Researcher: The target is a DUF2840 domain-containing protein from Rhodobacterales: MKVLEWYFGFHAPASLRDLRAGASLRTIFGHVEAWGYTADDTWIFFDPRGAGTRILITHLHDEVEDQMVARLETCQLILKIAPDDRQLRVPLHLGMNCASQCAHLVGRRAFGPGGLRRMLLKNGAEIIHDTERRPGGKG

The starting minibinder is: RLIIEAEDDEDEEFIEEAAAEFDRISGRITIAQLIEFLVPIADELNERSGKKKSSRYIFDVDIFAQ

Folding the sequences together gives this model.
Amino acid sequence: MKVLEWYFGFHAPASLRDLRAGASLRTIFGHVEAWGYTADDTWIFFDPRGAGTRILITHLHDEVEDQMVARLETCQLILKIAPDDRQLRVPLHLGMNCASQCAHLVGRRAFGPGGLRRMLLKNGAEIIHDTERRPGGKG
Amino acid sequence: RLIIEAEDDEDEEFIEEAAAEFDRISGRITIAQLIEFLVPIADELNERSGKKKSSRYIFDVDIFAQ
């Protein structure tokens, strides 16, 4: 089987220490997750967390809709990409953080959420949602 | 380690076999291959559930404890 499209959701940092480095709040992310679907309409929600990676697989469209609405409400940025056939032979244990694990889903590498964002855009990802582009955004 | 959270316990033998298979391959697979491994397991559990009453499965994978 093959995932036809991956969505990558970028969340705001959890603490003010994540903001140290002088970067704009709009360009700093604390957590990244991914979700996608197969030709058989199987949906995967991939959430790499500190205690372990949690992977939800569901065929229930009502649940998919609820999960996507929640992410539209919480993510600052959502990118979509159709993965190519690129393969990166990196074992599971080298997925050291959320961004690198998400990059491995599309056979690539990233060193942090900012690196993941740049890599995805460089490889043709589409911006689906961006809170800084919506009218009336308050930041 | 692979922990499978499913609502029906009558799939216990299948779940144990899937967890054992993961233990055999986990040091040699990529994250993309992990997804390729898990989706068929979820599909089989969905088929075993009969009618489409519960078609969500949660897999907790400890990627760092290898």

Modeller: All structures and effects of substitutions here are computed predictions, not measurements.

Researcher: What do Glu5Leu, Val39Ala and Ile58Val do to the binder?

Modeller: Predicted binding is greatly reduced. Leu5 cannot keep the salt bridge to target Arg54, though Val58 still touches that arginine. In the binder's second helix, Val39 meets target Met1, Thr42 and Ile44, while the smaller alanine reaches only Met1. Either loss could matter.

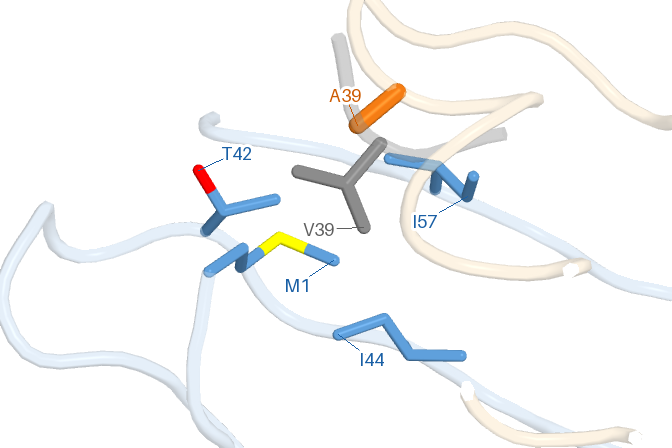
Val39Ala, old side chain gray and new orange, with target Met1, Thr42 and Ile44 in blue. These views use one predicted model apiece and draw its polar contacts as dashes; a bond that most other predictions lack is treated as absent in the text.

Researcher: And Thr30Tyr, Leu34Tyr and Ile58Trp?

Modeller: They reduce predicted binding. Tyr30 adds contact with target Pro91, and Trp58 with target Leu56. But Tyr34 loses target Ile55, and binder Phe22 and Ile29 leave target Leu92, suggesting that added bulk disturbs this hydrophobic cluster.

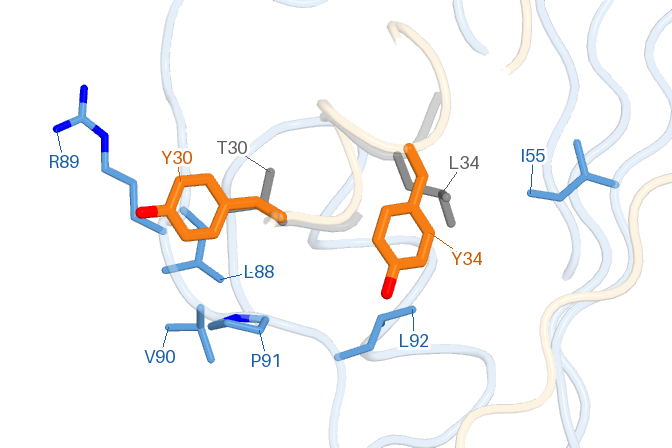
Thr30Tyr and Leu34Tyr with target Ile55, Pro91 and Leu92.

Researcher: How about Ile29Val, Ile31Thr and Leu38Phe?

Modeller: Predicted binding is sharply reduced. Val29 keeps its backbone hydrogen bond to target Leu92 but no longer packs against it. Thr31 loses target Leu92 and Gln101, and its hydroxyl probably suits the largely nonpolar surroundings poorly. Phe38 retains target Ile55.

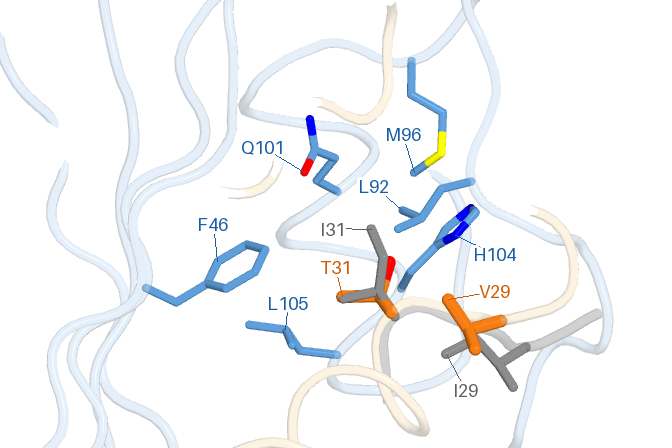
Ile31Thr and Ile29Val with target Phe46, Leu92 and Gln101.

Researcher: What about Leu34Tyr with Glu36Arg?

Modeller: Predicted binding is much reduced, and the binder has no reliable placement. Originally, Leu34 bridges target Ile55 and Leu92, and Glu36 rests against target Met1. The effects of a larger ring and a reversed charge cannot be separated.

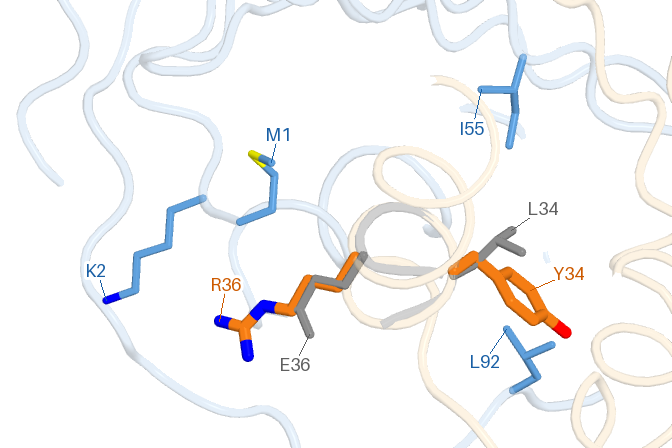
Leu34Tyr and Glu36Arg with target Met1, Ile55 and Leu92.

Researcher: Leu34Pro and Gln66Asn?

Modeller: This candidate has greatly reduced predicted binding. Pro34 keeps target Leu92 but loses Ile55, and nearby binder Ile31 leaves target Phe46 and Leu105. Proline lacks a backbone NH and may distort the helix. At the binder's end, the shorter Asn66 only grazes target His93.

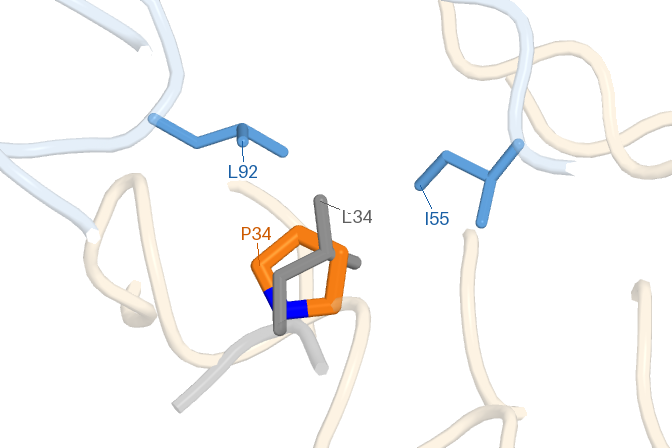
Leu34Pro with target Ile55 and Leu92.

Researcher: What happens with Leu38Val, Ile58Thr and Phe64Asn?

Modeller: Predicted binding is essentially unchanged, so the starting design remains the incumbent. Val38 keeps target Ile55 and adds Ile57, while Thr58 stays against target Arg54. Asn64 gives up the ring's packing on target Gly95 and Met96, suggesting that contact is dispensable or compensated.

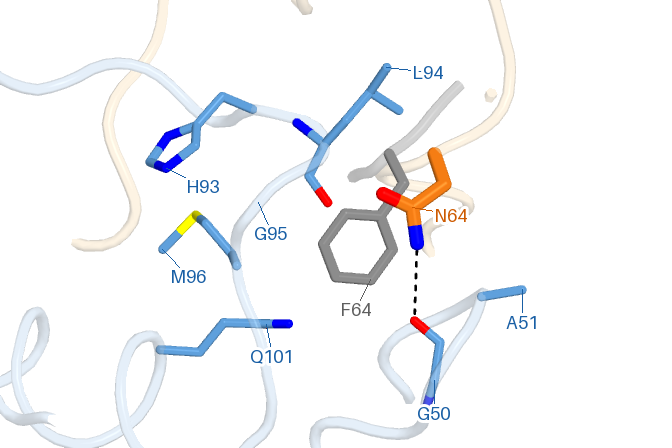
Phe64Asn with target His93, Gly95 and Met96.

Researcher: And Glu5Gln, Ile31Val and Ser55Pro?

Modeller: Predicted binding is reduced. Neutral Gln5 loses the salt bridge to target Arg54, and Pro55 loses the backbone hydrogen bond to target Thr58. Val31 keeps target Phe46, Leu92, His104 and Leu105, dropping only Gln101, so the lost polar bonds are plausible causes.

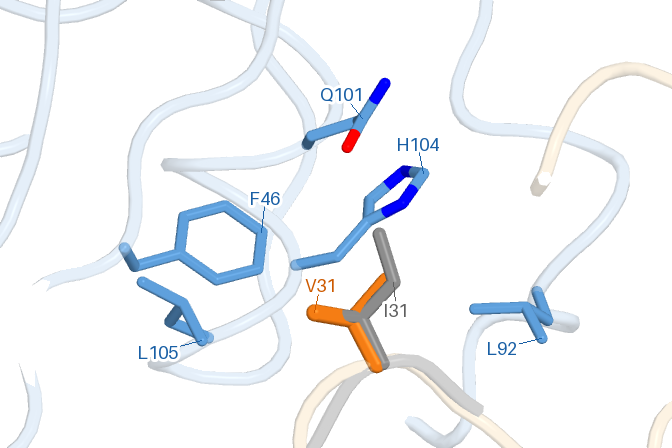
Ile31Val with target Phe46, Leu92, Gln101, His104 and Leu105.

Researcher: How do Ile29Gln, Leu38Gln and Ser55Asp fare?

Modeller: Predicted binding is heavily reduced, leaving the binder's position uncertain. Polar glutamines replace the hydrophobic partners of target Leu92 and Ile55, which probably makes burial costly. Asp55 also adds charge to the loop that bonds to target Thr58.

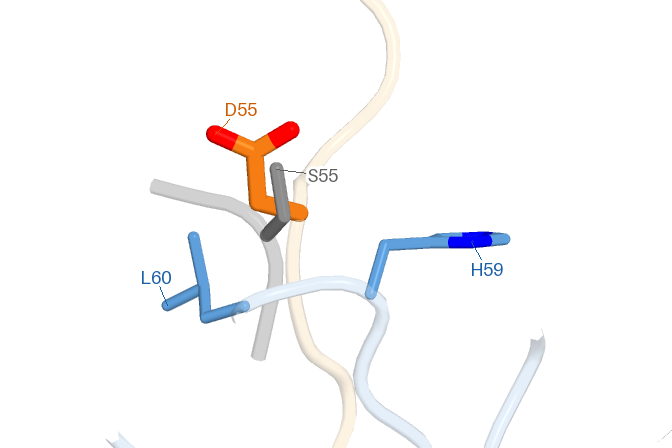
Ser55Asp with target His59 and Leu60.

Researcher: What about Glu36Asp, Val39Met and Phe59Leu?

Modeller: The result is greatly reduced predicted binding. The shorter Asp36 scarcely reaches target Met1, though Met39 adds target Ile57, and Leu59 keeps its backbone bond and packing. Binder Phe22, Ile29 and Leu34 all lose their packing on target Leu92, perhaps because the binder's core rearranges.

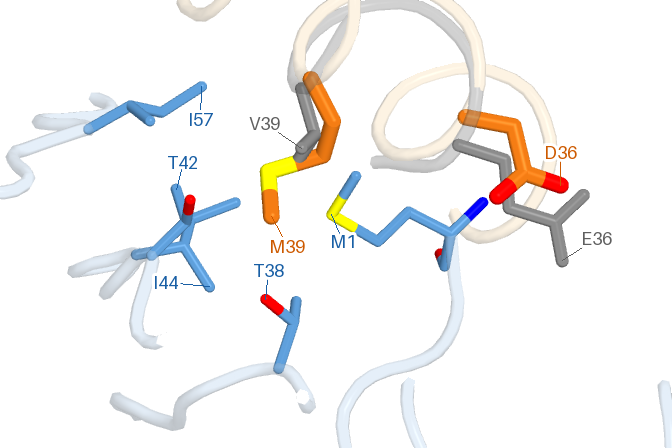
Val39Met and Glu36Asp with target Met1, Ile44 and Ile57.

Researcher: Ile31Val together with Val39Ala?

Modeller: Predicted binding is strongly reduced. Val31 loses target Leu92 and Gln101, and Ala39 again loses target Thr42 and Ile44. Shrinking both probably leaves the helix too loosely seated. Both candidates containing Ala39 fall far behind, although neither isolates it.

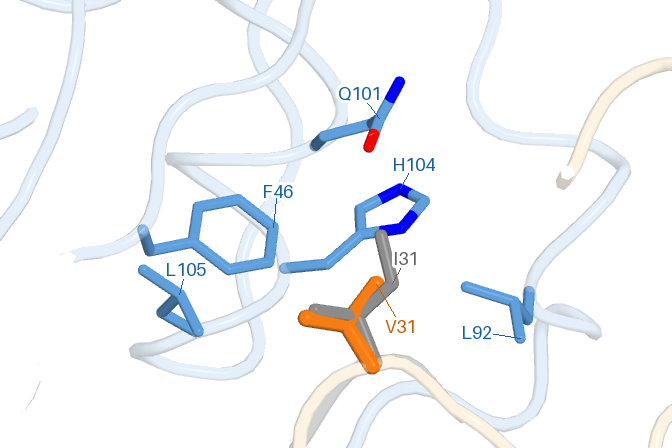
Ile31Val with target Phe46, Leu92 and Leu105.

Researcher: And Ile31Val with Asn46Ala and Phe64Asn?

Modeller: Predicted binding is improved, and this candidate becomes the incumbent. Val31 keeps target Phe46, Leu92, His104 and Leu105. Ala46 gives up target His59, Asn64 only brushes target Gly95 and Met96, and binder Arg56 gains target Thr58 and Leu60. Alanine may stabilize the helix, but the contacts do not clearly explain the gain.

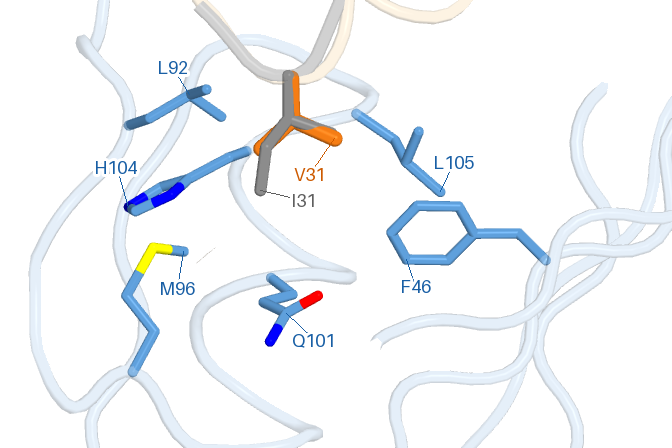
Ile31Val with target Phe46, Leu92, His104 and Leu105.

Researcher: On that background, what do Arg56Phe, Tyr57Val and Ile58Glu do?

Modeller: They greatly reduce predicted binding. In the binder's second strand, Phe56 loses target Leu60 and the salt bridge to target Glu63. Val57 preserves the backbone bond to target Ile57. Glu58 forms a salt bridge with target Arg54, which is not enough to offset the losses.

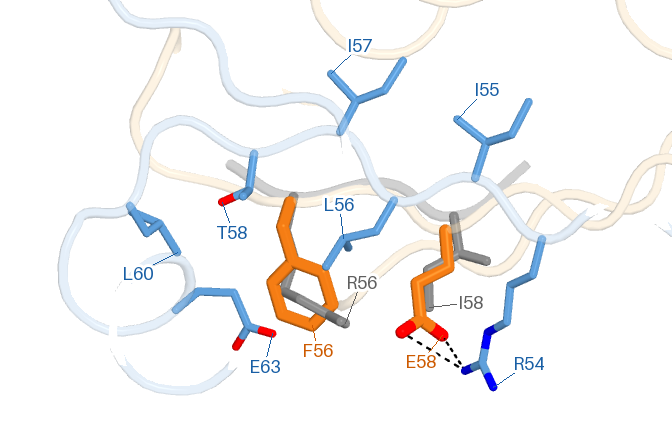
Arg56Phe and Ile58Glu with target Arg54, Leu60 and Glu63.

Researcher: Ser55Val with Arg56Tyr?

Modeller: Here predicted binding is reduced. The backbone bond at binder position 55 moves from target His59 to Ile57. Tyr56 keeps only target Leu56, losing Thr58, Leu60 and Glu63. Both aromatic replacements suggest that arginine's reach and positive charge matter, though neither comes alone.

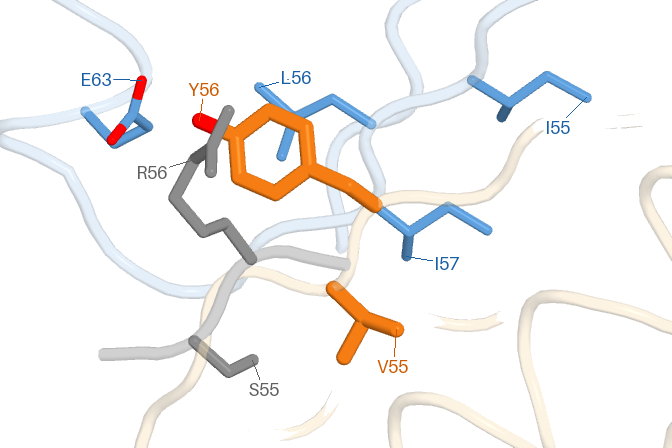
Arg56Tyr and Ser55Val with target Leu56, Ile57 and Glu63, the old binder overlaid on the new pose.

Researcher: What about Lys53Gly and Ile63Pro?

Modeller: Predicted binding is improved, making this the new incumbent. Gly53, like the lysine, only skims target His59, and Pro63 sits against target Leu92 as isoleucine does. The contacts offer no explanation. Both lie in loops, where glycine might ease a turn and proline might restrain the backbone.

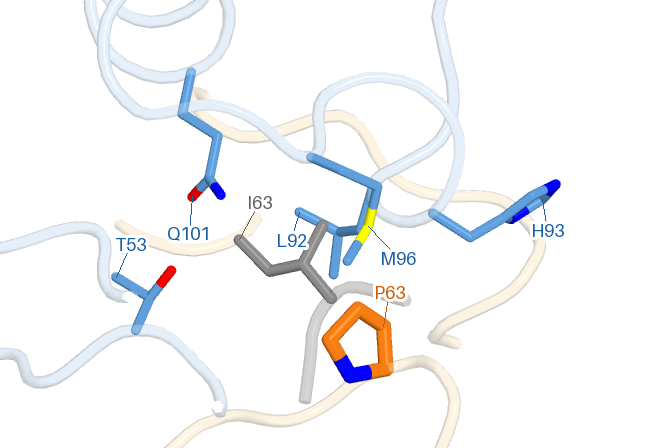
Ile63Pro with target Leu92, His93 and Met96.

Researcher: And Ile29Met with Leu38Val?

Modeller: Against the new incumbent, predicted binding is reduced. Met29 keeps the backbone bond to target Leu92 but loses the packing, and binder Phe22 also leaves that leucine. Val38 touches target Ile55 and Ile57, as in the earlier neutral candidate, so suspicion falls more on methionine.

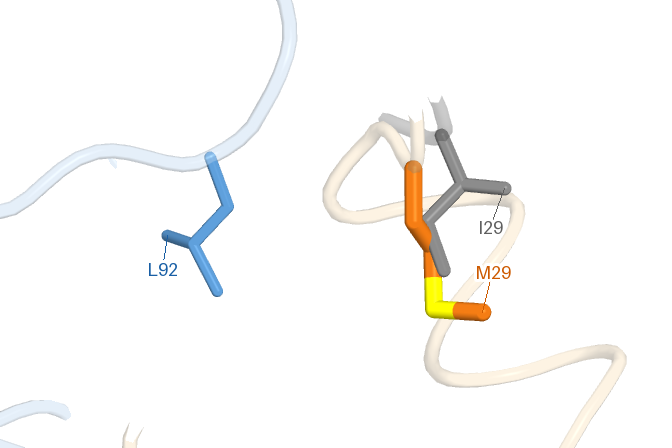
Ile29Met with target Leu92.

Researcher: How about Glu5Val and Phe59Ile?

Modeller: Predicted binding is greatly reduced. Val5 loses the salt bridge to target Arg54. The binder shifts, with Ile59 bonding to the backbone of target Thr53 instead of Ile55, and packing against target Leu94 instead of Ile57. The strand pairing appears to have slipped.

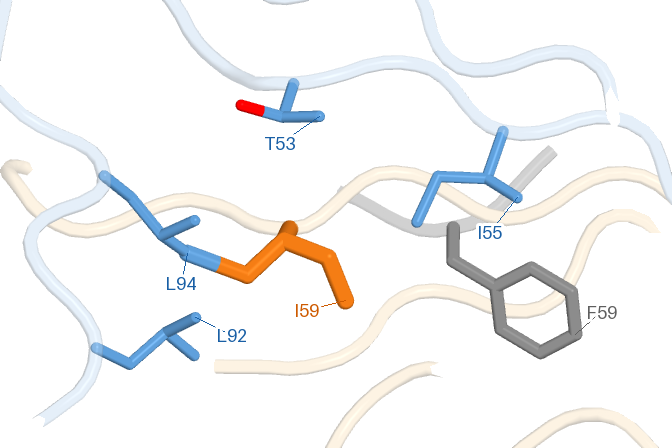
Glu5Val's partner substitution Phe59Ile with target Thr53, Ile55 and Leu94, the old binder overlaid on the new pose.

Researcher: Which design comes out best?

Modeller: The incumbent carrying Ile31Val, Asn46Ala, Lys53Gly, Ile63Pro and Phe64Asn. Its predicted binding is greatly improved over the start, and its interface is confidently modelled. Its sequence is: RLIIEAEDDEDEEFIEEAAAEFDRISGRITVAQLIEFLVPIADELAERSGKKGSSRYIFDVDPNAQ

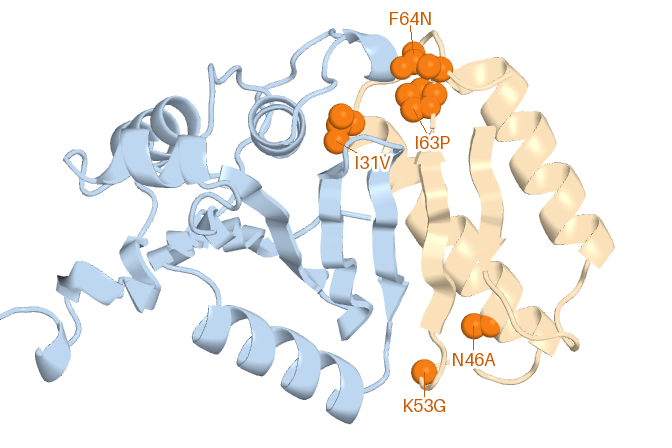
The final complex, target pale blue and binder pale orange, with substituted side chains as orange spheres.

Researcher: What does this target want from a binder?

Modeller: The predictions favor a strand paired with the target's backbone, beside a hydrophobic helix face. Binder Tyr57, Phe59 and Val61 bond to target Ile57, Ile55 and Thr53. Two salt bridges accompany them, from binder Glu5 to target Arg54 and binder Arg56 to target Glu63.

On the helix, medium-sized aliphatic side chains are favored: valine or isoleucine at 31 against target Phe46 and Leu105, Leu34, Ile35 and Leu38 against target Ile55, and Val39 against target Thr42 and Ile44. Binder Phe22, Ile29 and Leu34 gather around target Leu92. The best design also accommodates alanine at 46, glycine at 53, proline at 63 and asparagine at 64.

The predictions disfavor removing either salt bridge, replacing Ile29 or Phe59, placing polar residues at 31 or 38, tyrosine or proline at 34, and alanine at 39. Because the substitutions come in groups, these individual preferences remain inferences.